# Mutating an antibody Fv against a bacterial glutaredoxin

Our target is a bacterial glutaredoxin: MPPVVIYTTAWCPYCIRAKQLLQRKGVDFQEIACDGKPELRAELARKAGSTTVPQIWIGETHVGGCDDLHALERAGKLDALLSA

Our starting Fv, with the heavy chain (HC) and light chain (LC) each numbered sequentially: VH: EVQLQQSGAELVRPGASVKLSCTASGFSVKDYVMHWVKQRPEQGLEWIGRILPIAGLIEYDPSFQGKATITADTSSNTAYLELSSLTSEDTAVYYCTRFDDYYGRVEDYWGQGTSVTVSS VL: DIQMTQSPASLSASVGETVTITCRASGNIGNKLAWYQQKQGKSPQLLVYNANKLEDGVPSRFSGSGSGTQYSLKINSLQPEDFGSYYCQHYDEDLPFTFGGGTKLEVK

Predicted structure:
């Protein structure tokens, strides 16, 4: 299973929904909480081109946010990405 | 269609408590951040606090700690604001709102407001 | 907490004039700033978000600008329907939201 990383904040409903999908898949993801840490938001700008959350990586693949993760699931592509 | 329907006007006495309701349609209050805002007559807007029920999070502006209690009932799809130990300073219109910042796009919805009058 | 200092508190202007309302944040809010218009007896309505993004349906004579701690709302060529109250609000979700004190825009 490739490493899964999600950048989040506490007051983000979309972060919670993304984590719930990953939890349903049995993924042991690493959560990087950005609350009160502007250096982590700056890191997102460099790595993802956006300071918004959530931001999700599966291995080297930048999935994007909550909608992108759910789009992969709806297309039946998320399980394959998680198994790579 | 997203709508926020607030409870009717309240006339209350000093020292009492009042509980205001905000019923959502077009979305589940469980899944979104709901906010409460106070506006005294001829005055500006004051943010009271917010709730995100799915996360179990509630936060208040420091000036409303001990005055305001925000709750939500997901079965009735309703957010609540309770105000305790009422004084004339609590006479205001109270708004509930849903505010979303989704990937740099903001969506913003307001209830019609509930007038609370505290009279001696 | 972030305090929002909005000025002026009141402003008189004529139809056709251009006005500017300013808002200063006590700390950097990362362009998480909204402007609202409120007509008497109505709920506030969003005009601008992310400091400079116009909400759908808002006339192009409204524009927002600024970054860091200094922000402005400009209304070009005032129309009769533009008179009312205006509020800035920061919405950096790491912090409690706060509103500016408001600007009452009245016809001269």
């Amino acid at each position: 299973m490739p490493p899964v990383v999600i950048y989040t904040t506490a007051w983000c409903p979309y972060c919670i929904r993304a984590k719930q999908l990953l939890q349903r898949k049995g993924v042991d993801f690493q959560e990087i909480a950005c609350d009160g840490k502007p250096e982590l938001r700056a890191e997102l700008a460099r790595k993802a081109g956006s300071t918004t959350v959530p931001q999700i990586w599966i291995g080297e693949t930048h999935v994007g946010g909550c909608d992108d993760l759910h789009a992969l699931e709806r297309a039946g592509k998320l399980d394959a990405l998680l198994s790579a | 269609e997203v709508q926020l329907q607030q409870s009717g006007a309240e006339l209350v006495r000093p020292g009492a408590s009042v509980k205001l309701s905000c019923t959502a349609s077009g979305f589940s209050v469980k899944d979104y951040v709901m906010h409460w805002v106070k506006q005294r007559p001829e005055q500006g807007l004051e943010w009271i606090g917010r709730i995100l029920p799915i996360a179990g999070l509630i936060e208040y502006d420091p000036s409303f700690q001990g005055k305001a209690t925000i709750t939500a009932d997901t079965s009735s799809n309703t957010a609540y604001l309770e105000l305790s130990s009422l004084t004339s300073e609590d006479t205001a219109v109270y708004y509930c709102t849903r505010f979303d910042d989704y990937y740099g796009r903001v969506e913003d919805y307001w209830g019609q407001g509930t007038s609370v009058t505290v009279s001696s | 907490d972030i305090q929002m200092t909005q000025s002026p508190a009141s402003l008189s202007a004529s139809v056709g004039e251009t006005v500017t309302i300013t808002c200063r944040a006590s700390g950097n809010i990362g362009n998480k700033l909204a402007w609202y218009q409120q007509k008497q007896g109505k709920s506030p309505q969003l005009l601008v978000y992310n400091a400079n993004k116009l909400e759908d349906g808002v006339p192009s004579r409204f524009s927002g600008s600024g970054s860091g701690t200094q922000y402005s709302l400009k209304i070009n060529s005032l129309q009769p329907e533009d008179f009312g109250s205006y509020y800035c609000q920061h919405y950096d979700e790491d912090l409690p939201f706060t509103f500016g004190g408001g600007t009452k825009l009245e016809v001269k």

Every structure and every effect on binding here is computed, not measured.

## HC Y103E

We begin with HC Y103E, which is predicted to enhance affinity. In CDR-H3, HC Tyr103 lies against target Thr52 and Gly65 and hydrogen-bonds to the Cys66 backbone. Glutamate gives this up and sits near a like charge, target Asp68. Next door, HC Tyr102 takes over the Cys66 bond and loses one to target Asp67. These contacts don't readily explain the gain, but this variant becomes our reference, the design to beat.

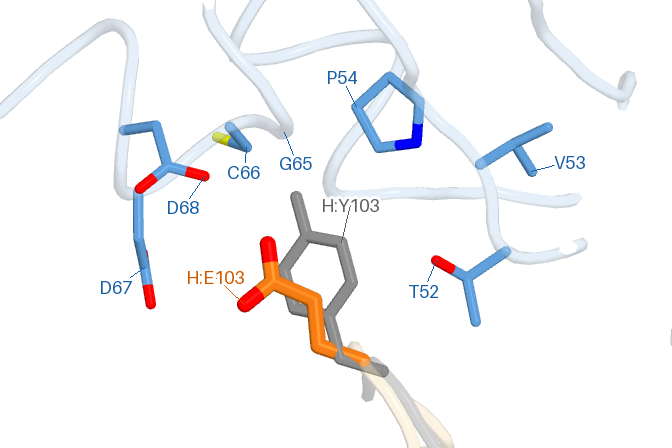
HC Y103E near target Thr52, Gly65, Cys66 and Asp68, with the old side chain gray, the new one orange and the target blue. Dashes in these pictures mark polar contacts in a single prediction; some don't hold up in repeat predictions, and the text doesn't count them.

## HC L52I

According to the model, HC L52I probably lowers affinity sharply. HC Leu52, in CDR-H2, rests on target Trp11 and Pro13. Isoleucine keeps both and adds Ile16, so lost contacts aren't the explanation. Perhaps branching right next to the backbone fits poorly here. We keep leucine.

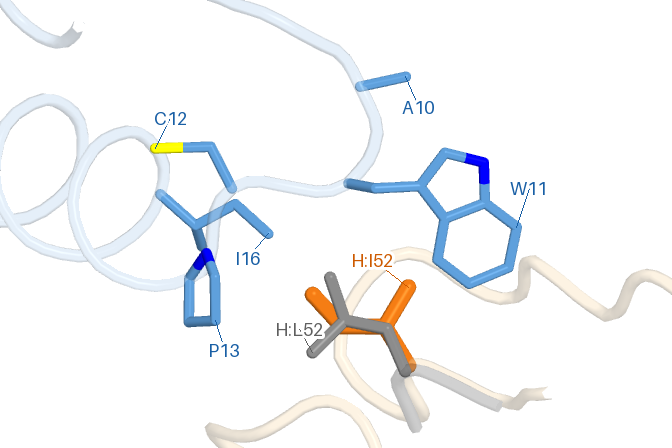
HC L52I beside target Trp11, Pro13 and Ile16.

## HC I58L, HC G104Y and LC D94Y

Now we combine HC I58L, HC G104Y and LC D94Y. The computed verdict is a large loss. HC position 58 only grazes target Trp11 either way, and HC Tyr104 finds no lasting partner. In CDR-L3, LC Tyr94 trades a salt bridge with target Arg41 for packing against Asp35 and Gly36. HC Tyr102 also loses its backbone bonds to target Cys66 and Asp67. We can't single out a culprit, and we keep none of the three.

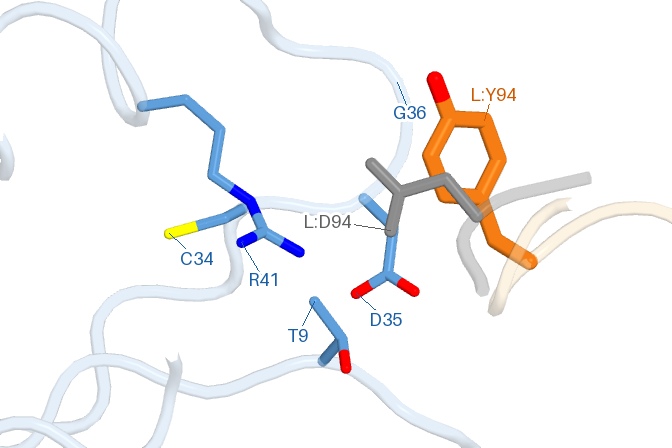
LC D94Y near target Asp35, Gly36 and Arg41.

## HC L57F

Built on the reference, HC L57F is expected to be a weaker binder. Leucine and phenylalanine both cover target Ala10 and Trp11 from CDR-H2, and HC Leu52 even gains target Ile16. The ring may suit this spot less well, though the contacts don't show why. Leucine stays.

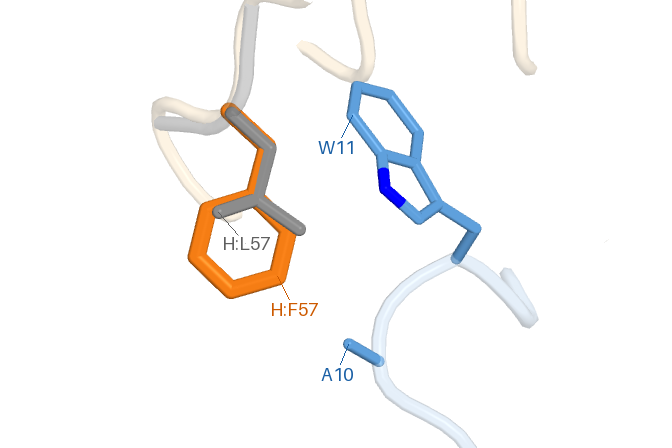
HC L57F against target Ala10 and Trp11.

## HC Y32F

After HC Y32F, the modelled interface is plausibly about as stable as before. HC Tyr32, in CDR-H1, leans on target Arg17; without the hydroxyl, the ring just brushes Pro13 and Tyr14. The Arg17 contact seems to matter little in this setting, and the reference is unchanged.

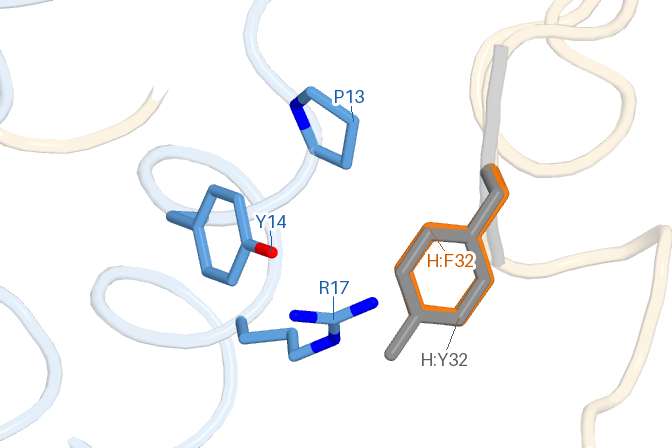
HC Y32F near target Pro13, Tyr14 and Arg17.

## HC R50Y, L52F and A55V

Relative to the reference, HC R50Y, L52F and A55V together make the predicted interaction far weaker. Beforehand, HC Arg50 meets target Trp11, HC Leu52 meets Trp11 and Pro13, and HC Ala55 skims Ile16. Afterwards, the model can't place the binder reliably. Three bulkier residues may overcrowd CDR-H2, but this variant can't separate their effects. We set it aside.

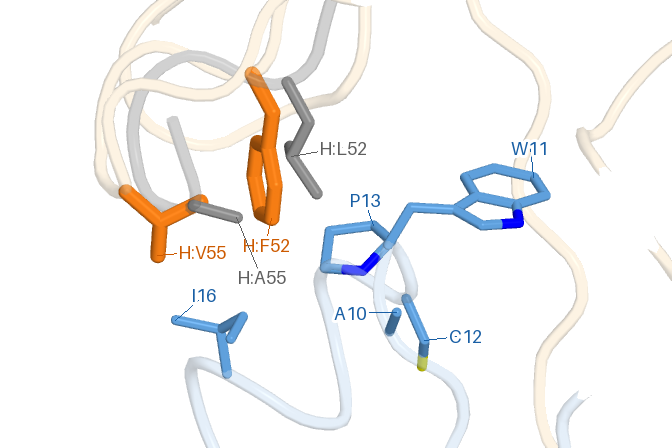
HC L52F and A55V with target Trp11, Pro13 and Ile16.

## LC D94N

LC D94N is classed as roughly neutral for predicted affinity. LC Asp94 pairs with target Arg41 but also sits near the negative Asp35. Asparagine removes both attraction and repulsion, leaving light contact with target Asp35 and Gly36. The two effects may cancel. We stay with aspartate.

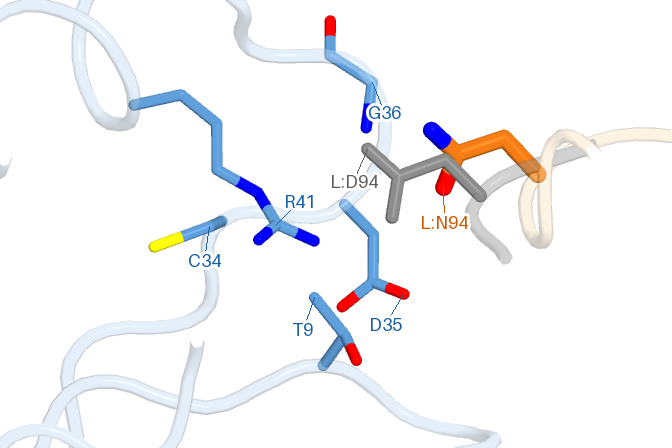
LC D94N among target Asp35, Gly36 and Arg41.

## HC D100N

The model says HC D100N probably lowers affinity. This CDR-H3 residue hardly reaches the target, brushing Tyr14 before and Pro13 after. But look at its neighbors: HC Glu103 gains a salt bridge to target Arg41 and packing on Thr52, while HC Tyr102 loses its backbone bonds to target Cys66 and Asp67. The aspartate may help position the loop, and it stays.

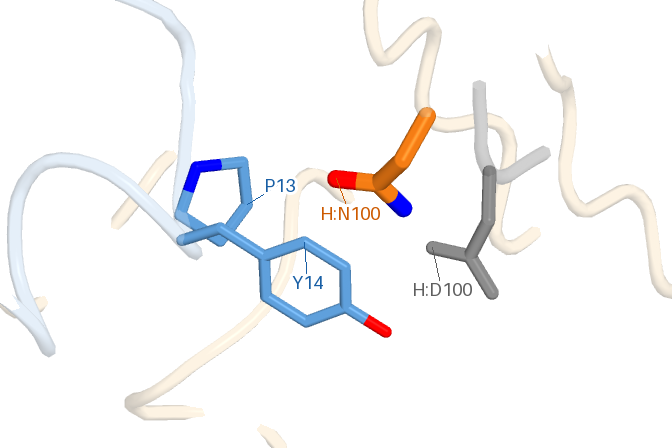
HC D100N near target Pro13 and Tyr14.

## HC L52W

For HC L52W, the computed verdict is a large loss. Where leucine sits on target Trp11 and Pro13, tryptophan leaves no trustworthy binding arrangement. Its double ring is presumably too big for the space. The reference stands.

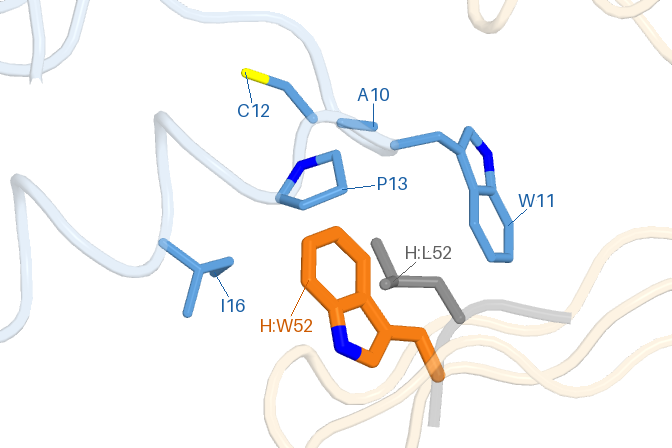
HC L52W with target Trp11, Pro13 and Ile16.

## LC E93M

The LC E93M variant is expected to bind about as well as the reference. LC Glu93, in CDR-L3, hydrogen-bonds to target Thr9 and forms a salt bridge with Arg41. Methionine does neither and only skims Trp11. Those polar bonds may barely repay the cost of shedding water. We don't adopt the mutation.

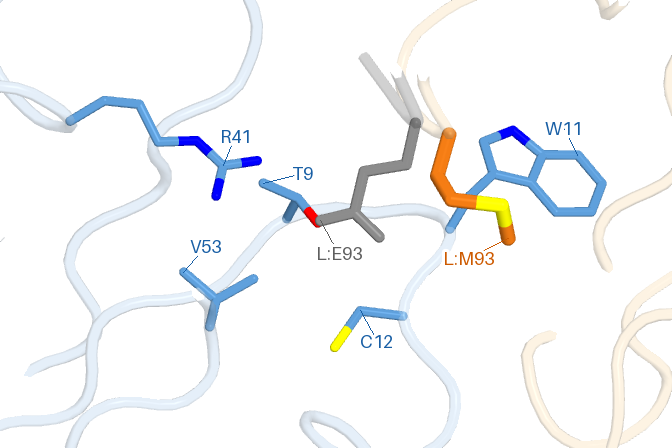
LC E93M near target Thr9, Trp11 and Arg41.

## HC L52F

With HC L52F alone, the modelled interface is plausibly more stable. Phenylalanine keeps leucine's contacts with target Trp11 and Pro13 and extends to Cys12 and Ile16, although HC Tyr102 loses its bond to the target's Cys66 backbone. A single flat ring seems to fill this hydrophobic patch without isoleucine's early branch or tryptophan's bulk. So the earlier CDR-H2 triple probably suffered from its other mutations, or from the combination. This is our new reference.

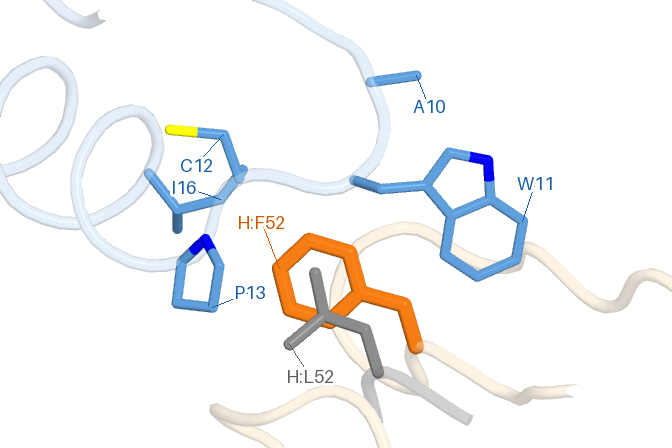
HC L52F against target Trp11, Cys12, Pro13 and Ile16.

## LC E93I

LC E93I makes the predicted interaction neither clearly stronger nor weaker. Isoleucine abandons target Thr9 and Arg41 and settles against Trp11. Meanwhile LC Asp94, which lacks the Arg41 salt bridge in this reference, picks it up and lets go of target Asp35 and Gly36. The neighbor may be compensating. We retain glutamate.

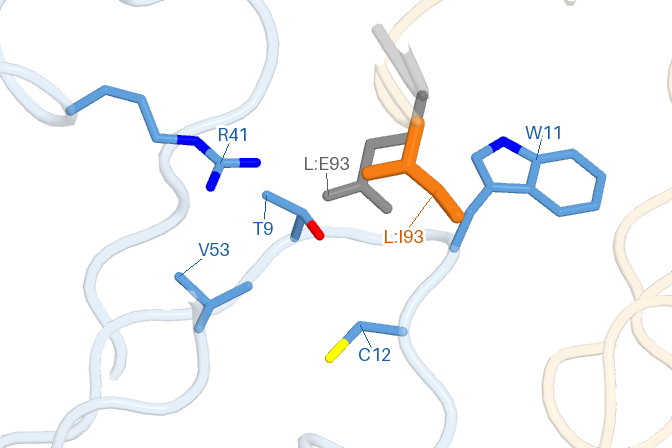
LC E93I near target Thr9, Trp11 and Arg41.

## HC Y102H, R105K and V106I

HC Y102H, R105K and V106I, all in CDR-H3, are jointly predicted to enhance affinity. Like tyrosine, HC His102 lies against target Tyr14 and Asp67, but it drops Cys66 and bonds to Asp67's side chain instead of its backbone. HC positions 105 and 106 make no lasting target contact before or after. HC Glu103 gains packing and a backbone bond at target Asp67, and HC Tyr32 gains target Pro13. The loop may be better seated, though no one mutation can take the credit. All three join the reference.

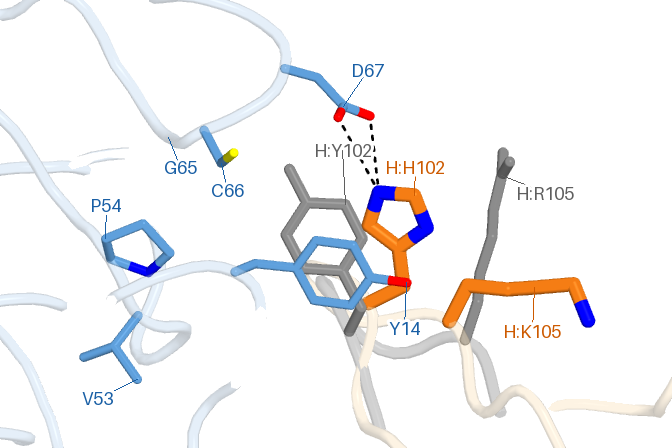
HC Y102H and R105K with target Tyr14, Cys66 and Asp67.

## HC I58V

By the model's estimate, HC I58V probably leaves affinity about where it is. Both side chains only graze target Trp11 from CDR-H2, so one methyl group likely matters little. Isoleucine remains.

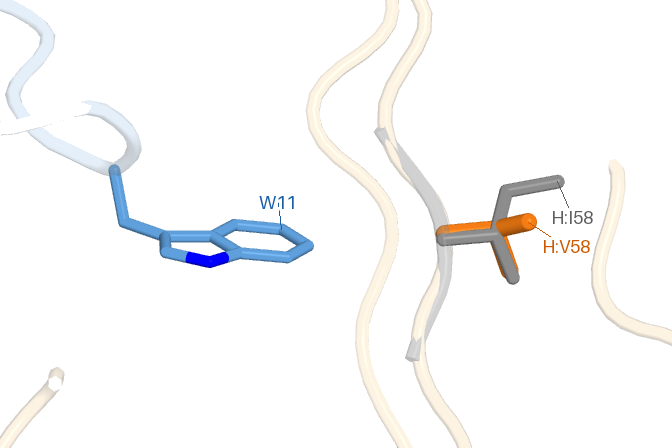
HC I58V near target Trp11.

## HC Y32V, HC L57T and LC D94W

For HC Y32V, HC L57T and LC D94W together, the computed verdict is a loss. HC Val32 gives up tyrosine's hydrogen bond to target Arg17 and most of its contact with Pro13. HC Thr57 keeps target Trp11 but loses Ala10. LC Trp94 lies against target Asp35 and Gly36 without aspartate's bond to the Gly36 backbone. Any of these could contribute, and we carry none forward.

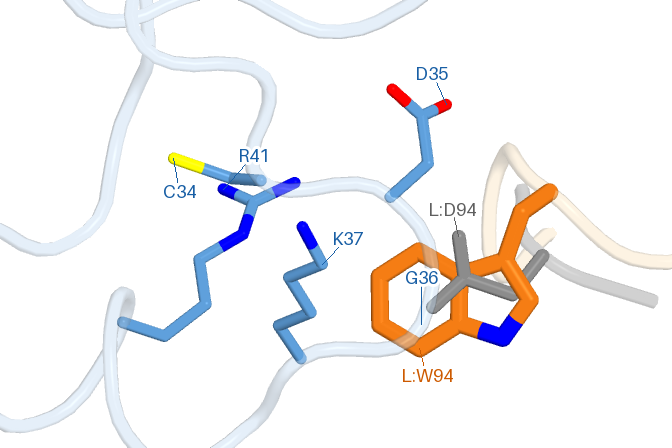
LC D94W beside target Asp35 and Gly36.

## What this target wants from a binder

Our best design carries HC L52F, Y102H, Y103E, R105K and V106I. It has a confidently modelled interface and is predicted to bind far better than the start.

Here is its sequence: VH: EVQLQQSGAELVRPGASVKLSCTASGFSVKDYVMHWVKQRPEQGLEWIGRIFPIAGLIEYDPSFQGKATITADTSSNTAYLELSSLTSEDTAVYYCTRFDDHEGKIEDYWGQGTSVTVSS VL: DIQMTQSPASLSASVGETVTITCRASGNIGNKLAWYQQKQGKSPQLLVYNANKLEDGVPSRFSGSGSGTQYSLKINSLQPEDFGSYYCQHYDEDLPFTFGGGTKLEVK

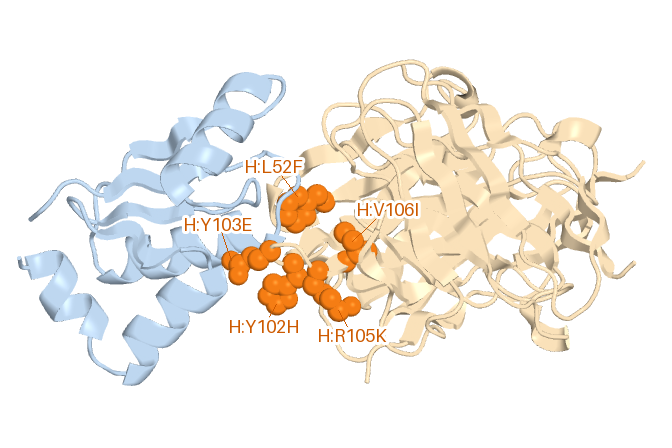
The final complex, with the target pale blue, the binder pale orange and the mutated side chains as orange spheres.

The predictions favor close packing around target Trp11, Pro13 and Ile16, supplied by HC Val33, Arg50, Phe52, Ile54, Leu57 and Glu59. Shape appears decisive: HC position 52 prefers phenylalanine to leucine and strongly disfavors isoleucine and tryptophan, while position 57 prefers leucine to phenylalanine. HC position 32 accepts either tyrosine or phenylalanine.

At target Tyr14, Cys66 and Asp67, they favor a CDR-H3 with polar, hydrogen-bonding side chains: HC Glu103, and His102 as tested alongside Lys105 and Ile106. Keep HC Asp100, even though it makes little contact itself.

Near target Arg41, either LC Glu93 or Asp94 can lose its charge at little predicted cost. Be wary, though, of a large aromatic at LC position 94, or of enlarging several CDR-H2 residues at once; both appear only in combined variants, but each of those is predicted to bind more weakly.